# Nanobody variants against the trilactone hydrolase IroD

The starting design is a 119-residue nanobody (VHH) set against a patch of helices and loops on IroD, a trilactone hydrolase from Enterobacteriaceae. All structures and rankings here are computational predictions, untested by experiment.

Target sequence, possibly a single domain: MLAGQSLGGVTALMAARHAPESFGLVLSHSPSMWWTPDNRNRPDHFSAEERSWVSEHVLSAPSPAVRTHLCVGSLEGSTVPQVKQLHEKLRAAGVESHCSVYTGGHDYAWWRGALIDGLRLLPR

Starting nanobody: QVQLQESGGGLVQAGGSLRLSCAASGFTISDYIMGWYRQAPGKEREFVAAIFPIGFDFYADSVKGRFTISRDNAKNTVYLQMNSLKPEDTAVYYCAAIEGESYDGDVYWGQGTQVTVSS

Here is the predicted structure of the unmutated complex.
Amino acid sequence: MLAGQSLGGVTALMAARHAPESFGLVLSHSPSMWWTPDNRNRPDHFSAEERSWVSEHVLSAPSPAVRTHLCVGSLEGSTVPQVKQLHEKLRAAGVESHCSVYTGGHDYAWWRGALIDGLRLLPR
Amino acid sequence: QVQLQESGGGLVQAGGSLRLSCAASGFTISDYIMGWYRQAPGKEREFVAAIFPIGFDFYADSVKGRFTISRDNAKNTVYLQMNSLKPEDTAVYYCAAIEGESYDGDVYWGQGTQVTVSS
């Protein structure tokens, strides 16, 4: 299992993408869908219609060995549709994916509760 | 104060090797995405390699198989082993650090070290 929020949520998704047999359960909370390796984007200037490097990279090698749990706060702007799109595309590619939109923003207290709920999904 | 200091650059013939080092102070590298970027004259800075807090590494396609990023957490230092160097690898190489759970993705940059690969 690997869990993270914000840029740590990107880290979790990428670790599973690159080592799916080692990271079979991913908890990605409010992931930074705007991030790119060249660091050209900022969260407040990234739109729902822009292509997410994170999404495209993860989807370039989907694995049925990975179970993905995404969550995002309803107040997080373009991150909401970006996370929902990733969720839908993962499912279409045969990856077990779950997506929750909670009422709130970029919120550590919510992520702590979601982490605890995710731990109950072990030992898979 | 956050600081990154690169070293190990120099002049090398094509086919040769260099090892770059990036010593970090003011933070613990194991909590950061640590990366190497390069900028050739007249070009934009480009991604080379990164190592994530959990130890996962990632490379640009142009260097994959030739370059290896690594870290020594005890020395708070990140390395870039560059093998089979080509003239196209000539650039100023920058170390970069991004907090692993950063909200805004701000990047701390080093000063850069020159790598020159002669044909």

Numbering is sequential along each chain and follows no antibody scheme. In CDR2, F52, I54, F56 and F58 cover a largely hydrophobic surface around target T11, M14 and H18, while I33 of CDR1 rests on target L7. Framework residues Y37 and F47 meet the target loop at P37. CDR3 reaches target Q5, G8, N39, R42 and H106 through a mix of polar and nonpolar contacts. This design is the current lead until a variant outranks it.

## CDR3 and the CDR2 proline

The variant with D104V and V107Y ranks lower than the start. Binder D104 makes a backbone hydrogen bond with target R42, and binder V107 lies against target N39. Tyrosine may be too large there, but the variant cannot be placed reliably, so its contacts are unknown.

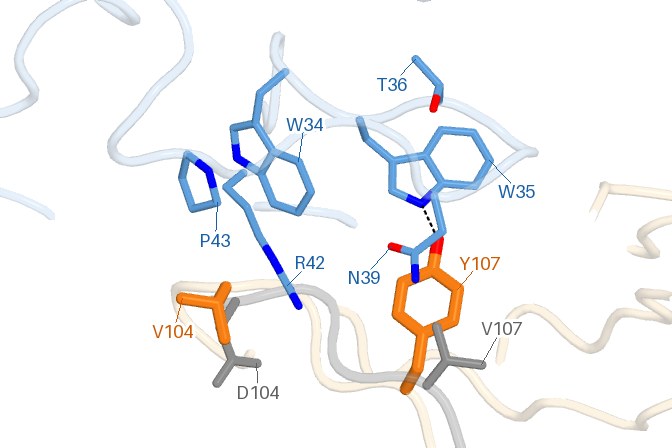
V107Y and D104V near target W35, N39 and R42, with old side chains gray, new ones orange and target residues blue. Each close-up shows one of several predicted models, with close polar atoms joined by dashes; the discussion ignores those that don't recur across predictions.

With P53Y and D106Y, the modelled interaction gets weaker. The edits put a large ring where binder P53 just grazes target T11, and remove the charge that pairs binder D106 with target R42. The resulting placement is too uncertain to show which matters.

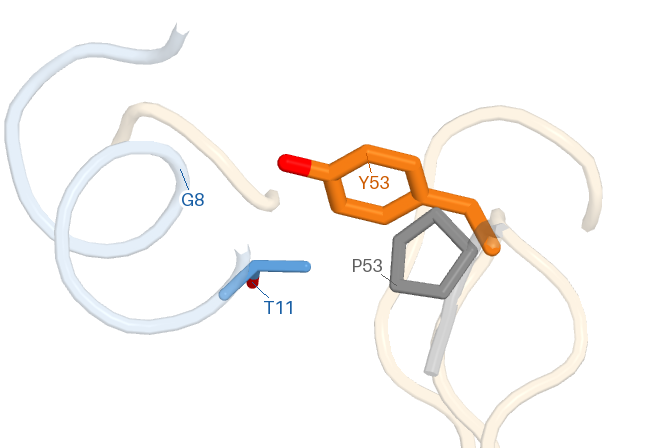
P53Y beside target G8 and T11.

I98F with G105W also ranks lower. In the current lead, I98 lightly brushes target L7, W35 and N39, and G105 skims target W34 and R42. No dependable binding geometry emerges, perhaps because these gaps cannot take both rings.

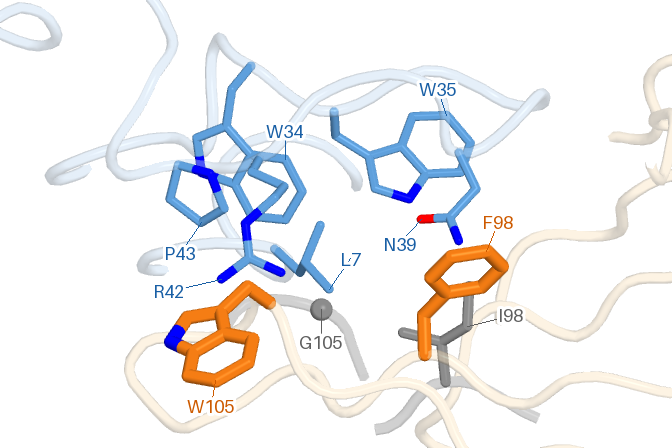
I98F and G105W among target L7, W34, W35 and N39.

Y103F and D104R weaken the modelled interaction. The ring against target H106 loses its hydroxyl, and a positive charge arrives next to target R42. Repulsion is plausible, although there is no trustworthy arrangement to confirm it.

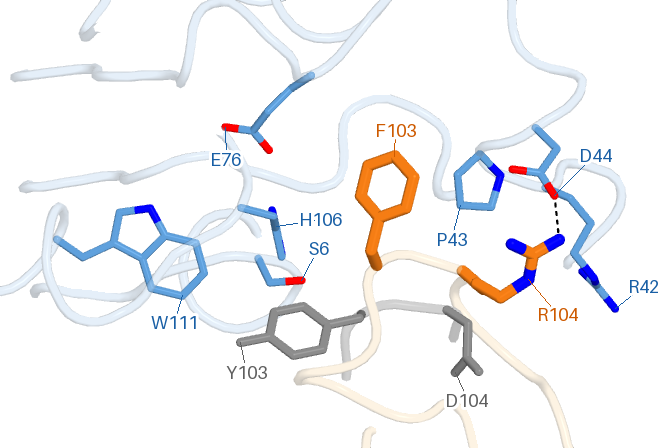
Y103F and D104R near target R42, P43 and H106.

## CDR2 on the helices, and neighbouring contacts

The variant carrying F58I and V107T ranks far higher and becomes the current lead. The smaller I58 keeps target M14, P37 and W53 while giving up H18 and H57. Threonine resembles valine in shape, but its hydroxyl turns simple contact with target N39 into a hydrogen bond.

Nearby, binder Y37 trades its hydrogen bond to target N39 for packing against D38 and N39. Binder R45 gains a backbone hydrogen bond with target R40, and the salt bridge to target R42 disappears. Neither edit can be credited alone.

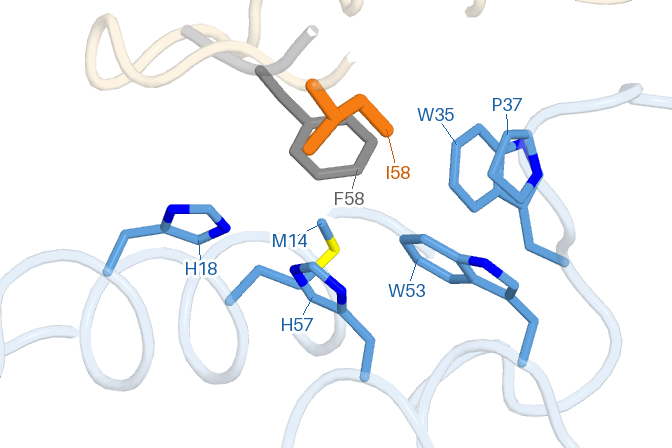
F58I among target M14, H18, P37, W53 and H57.

Adding I54F and D57P strengthens the modelled interaction, and both are carried forward. Binder position 54 keeps target T11 and exchanges A15 and F23 for L2, while position 57 still only grazes target H18. Binder F52, P53 and F56 pick up target V10, T11 and A19, respectively. The larger ring, a loop stiffened by proline, or both may seat CDR2 more snugly.

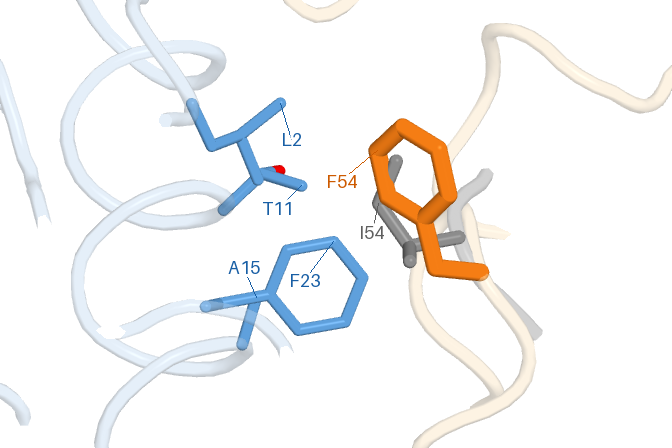
I54F beside target L2, T11, A15 and F23.

F54G with F56E ranks far lower than the current lead. The edits strip one ring from target L2 and T11 and another from target A15, H18, A19 and F23. Losing so much hydrophobic surface may be why the nanobody no longer finds a convincing position.

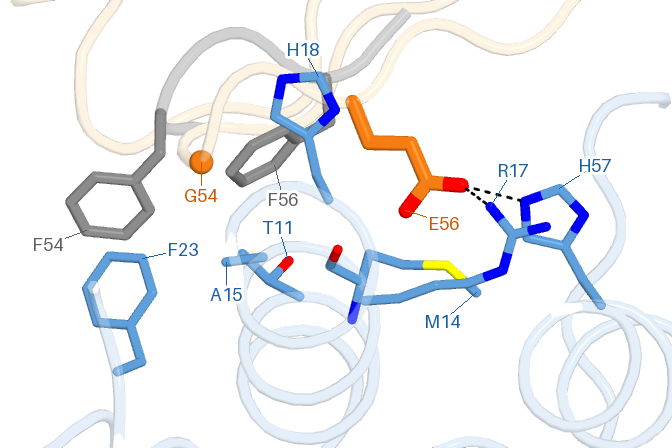
F56E and F54G near target T11, M14, R17, H18 and F23.

With I33W and F54W, the modelled interaction gets much weaker. Binder I33 now has only marginal contact with target L7, while binder F54 sits against target L2 and T11. Tryptophan could overfill either site, but the variant's placement is unreliable.

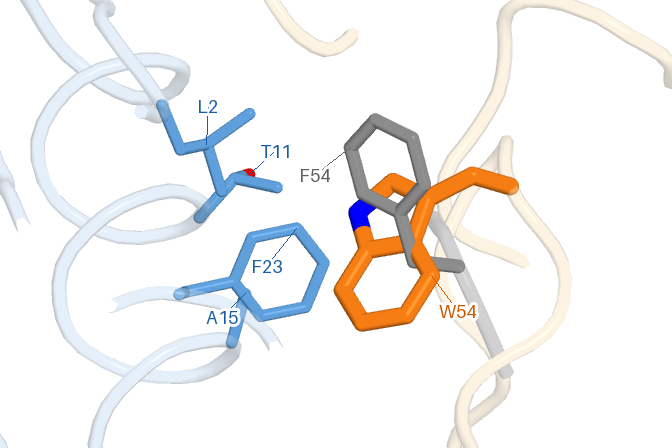
F54W beside target L2, T11, A15 and F23.

F56Y and E101D leave the ranking about level, so the current lead stays. Binder Y56 shifts onto target M14, keeps H18, and hydrogen-bonds to R17 and H57. The shorter D101 loses the hydrogen bonds with target Q5 and Y108. Gains and losses may cancel, or both may be small.

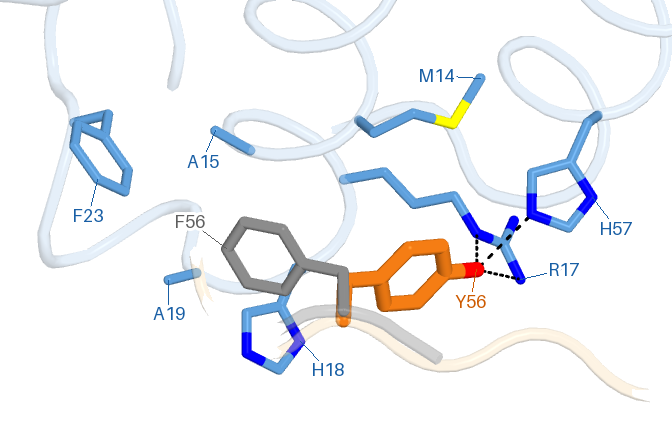
F56Y among target M14, R17, H18 and H57.

## Position 58 and the CDR3 contacts

The variant with I58D and T107V ranks far lower. In the current lead, I58 nestles among target W35, P37 and W53, and T107 hydrogen-bonds to target N39. The new contacts cannot be trusted, but burying a charge among those rings is probably costly, and a valine side chain cannot make the hydrogen bond.

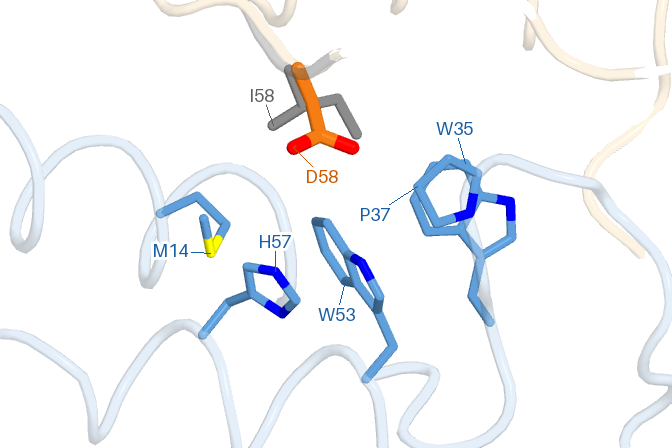
I58D beside target W35, P37 and W53.

Y103H and T107I weaken the modelled interaction. Histidine keeps the tyrosine's partners, target P43 and H106, whereas isoleucine touches target N39 without bonding to it. Binder Y37 returns to hydrogen-bonding that asparagine, and binder R45 loses target R40. This suggests a role for the threonine hydroxyl, though the smaller ring at 103 may also contribute.

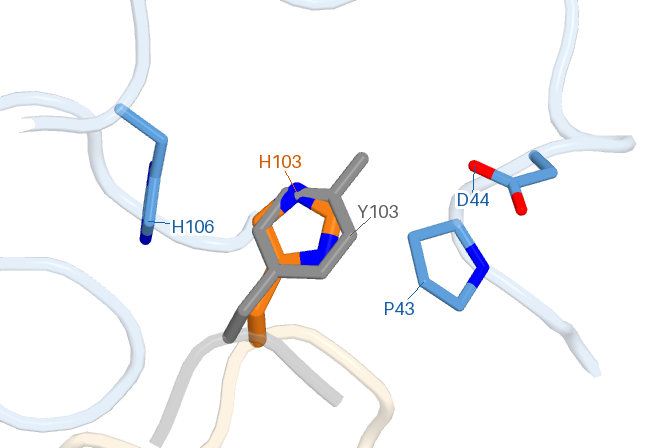
Y103H near target P43, D44 and H106.

Combining I58D with Y103G makes the modelled interaction much weaker. Glycine removes the ring lying against target P43 and H106, and aspartate again faces the hydrophobic patch at target W53. Neither variant with I58D docks convincingly, which points to the charge without isolating it.

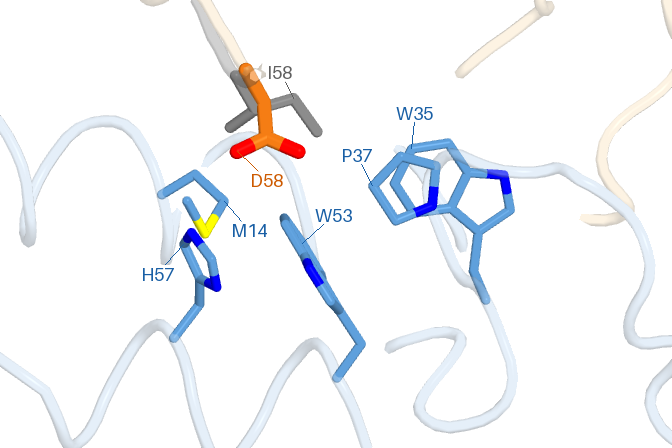
I58D among target M14, W35, P37 and W53.

P53L with E101Y ranks far lower. Leucine stays against target T11, as proline does. Tyrosine loses the glutamate's hydrogen bonds with target Q5 and Y108 and only skims Q5, S6 and H106. The level-ranking variant with E101D loses those bonds too, so tyrosine's bulk or the loss of proline's rigidity seems a likelier cause.

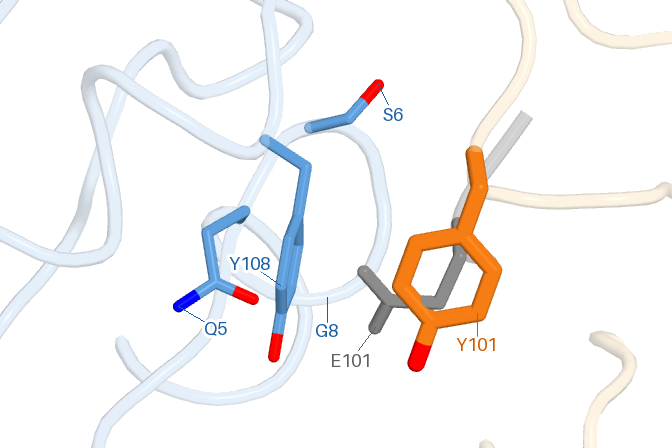
E101Y near target Q5, S6 and Y108.

The modelled interaction gets much weaker with I98Y and T107H. Binder position 98 keeps target N39 but loses W35, while histidine preserves the hydrogen bond to target N39. Binder Y37, R45 and F52 lose contacts with target N39, R40 and V10, respectively. The two larger side chains may be crowding the target loop.

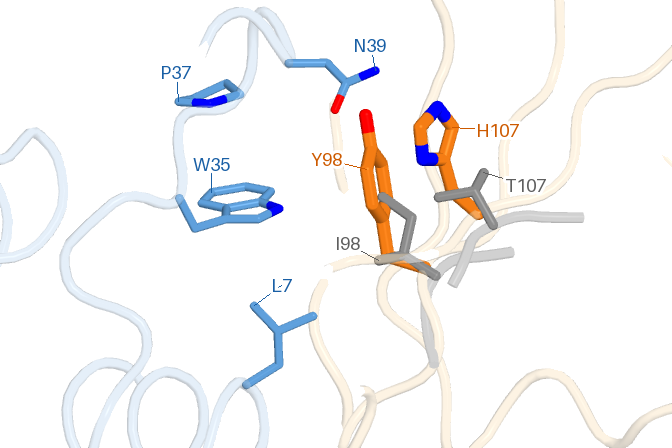
I98Y and T107H near target W35, P37 and N39.

## The tip of CDR2 and position 105

F56E with G105I ranks higher and becomes the current lead. Binder E56 leaves target A15, A19 and F23, lies along M14 and H18, and forms a salt bridge with R17 and a hydrogen bond with H57. Isoleucine settles against target L7 and W34, which glycine hardly reaches. Binder I33 gains target L7 and W35, although hydrogen bonds to target G8 and Q5 are lost.

Either edit could drive the gain. The result also suggests that F54G, more than the glutamate, accounts for the drop when those two are paired.

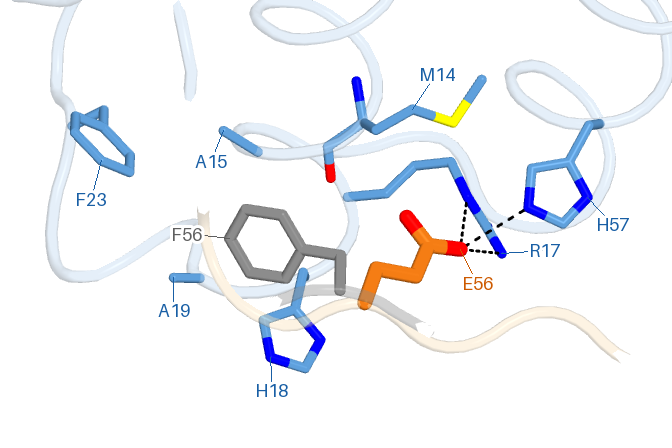
F56E among target M14, R17, H18 and H57.

F54Y and I105T leave the modelled interaction essentially unchanged and are not carried forward. Tyrosine meets the same target residues as phenylalanine: L2, T11, A15 and F23. Threonine keeps target W34 but loses L7, while binder D104 gains target P43. Reaching target L7 from position 105 therefore seems dispensable here.

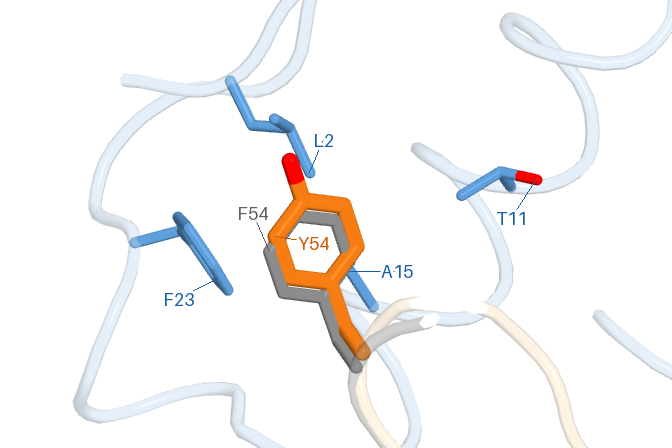
F54Y beside target L2, T11, A15 and F23.

## The whole interface

The best design overall carries I54F, F56E, D57P, F58I, G105I and V107T. It ranks far higher than the start, and its interface is predicted with moderate confidence.

Final nanobody: QVQLQESGGGLVQAGGSLRLSCAASGFTISDYIMGWYRQAPGKEREFVAAIFPFGEPIYADSVKGRFTISRDNAKNTVYLQMNSLKPEDTAVYYCAAIEGESYDIDTYWGQGTQVTVSS

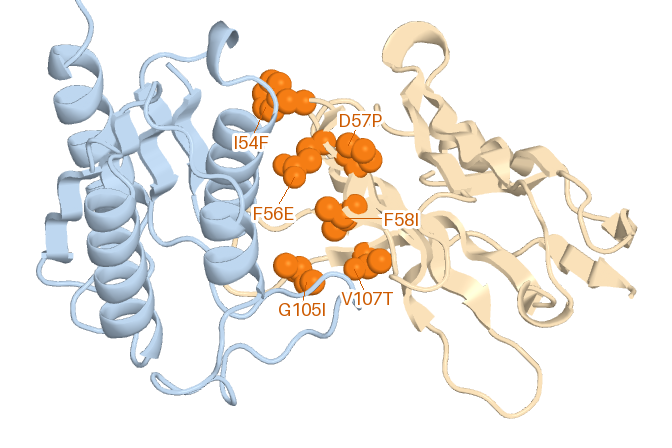
The final complex, with the target pale blue, the binder pale orange and side chains that differ from the start as orange spheres.

The predictions favor a hydrophobic CDR2 with a polar rim. Binder F52, P53 and a phenylalanine or tyrosine at 54 cover the area around target T11, and isoleucine at 58 fits among target W35, P37 and W53. At binder position 56, glutamate or tyrosine can reach target R17 and H57.

In CDR3, they favor isoleucine at 98 and a small hydrogen-bonding threonine at 107, both beside target N39, on the loop that framework Y37 and F47 also hold. Tyrosine at 103 suits target P43 and H106, and a compact branched side chain at 105 suits target W34.

Because every variant pairs two edits, single-position preferences remain inferences. With that limit, the predictions argue against aspartate at binder position 58, glycine or tryptophan at 54, and bulky rings at 98, 101 or 107.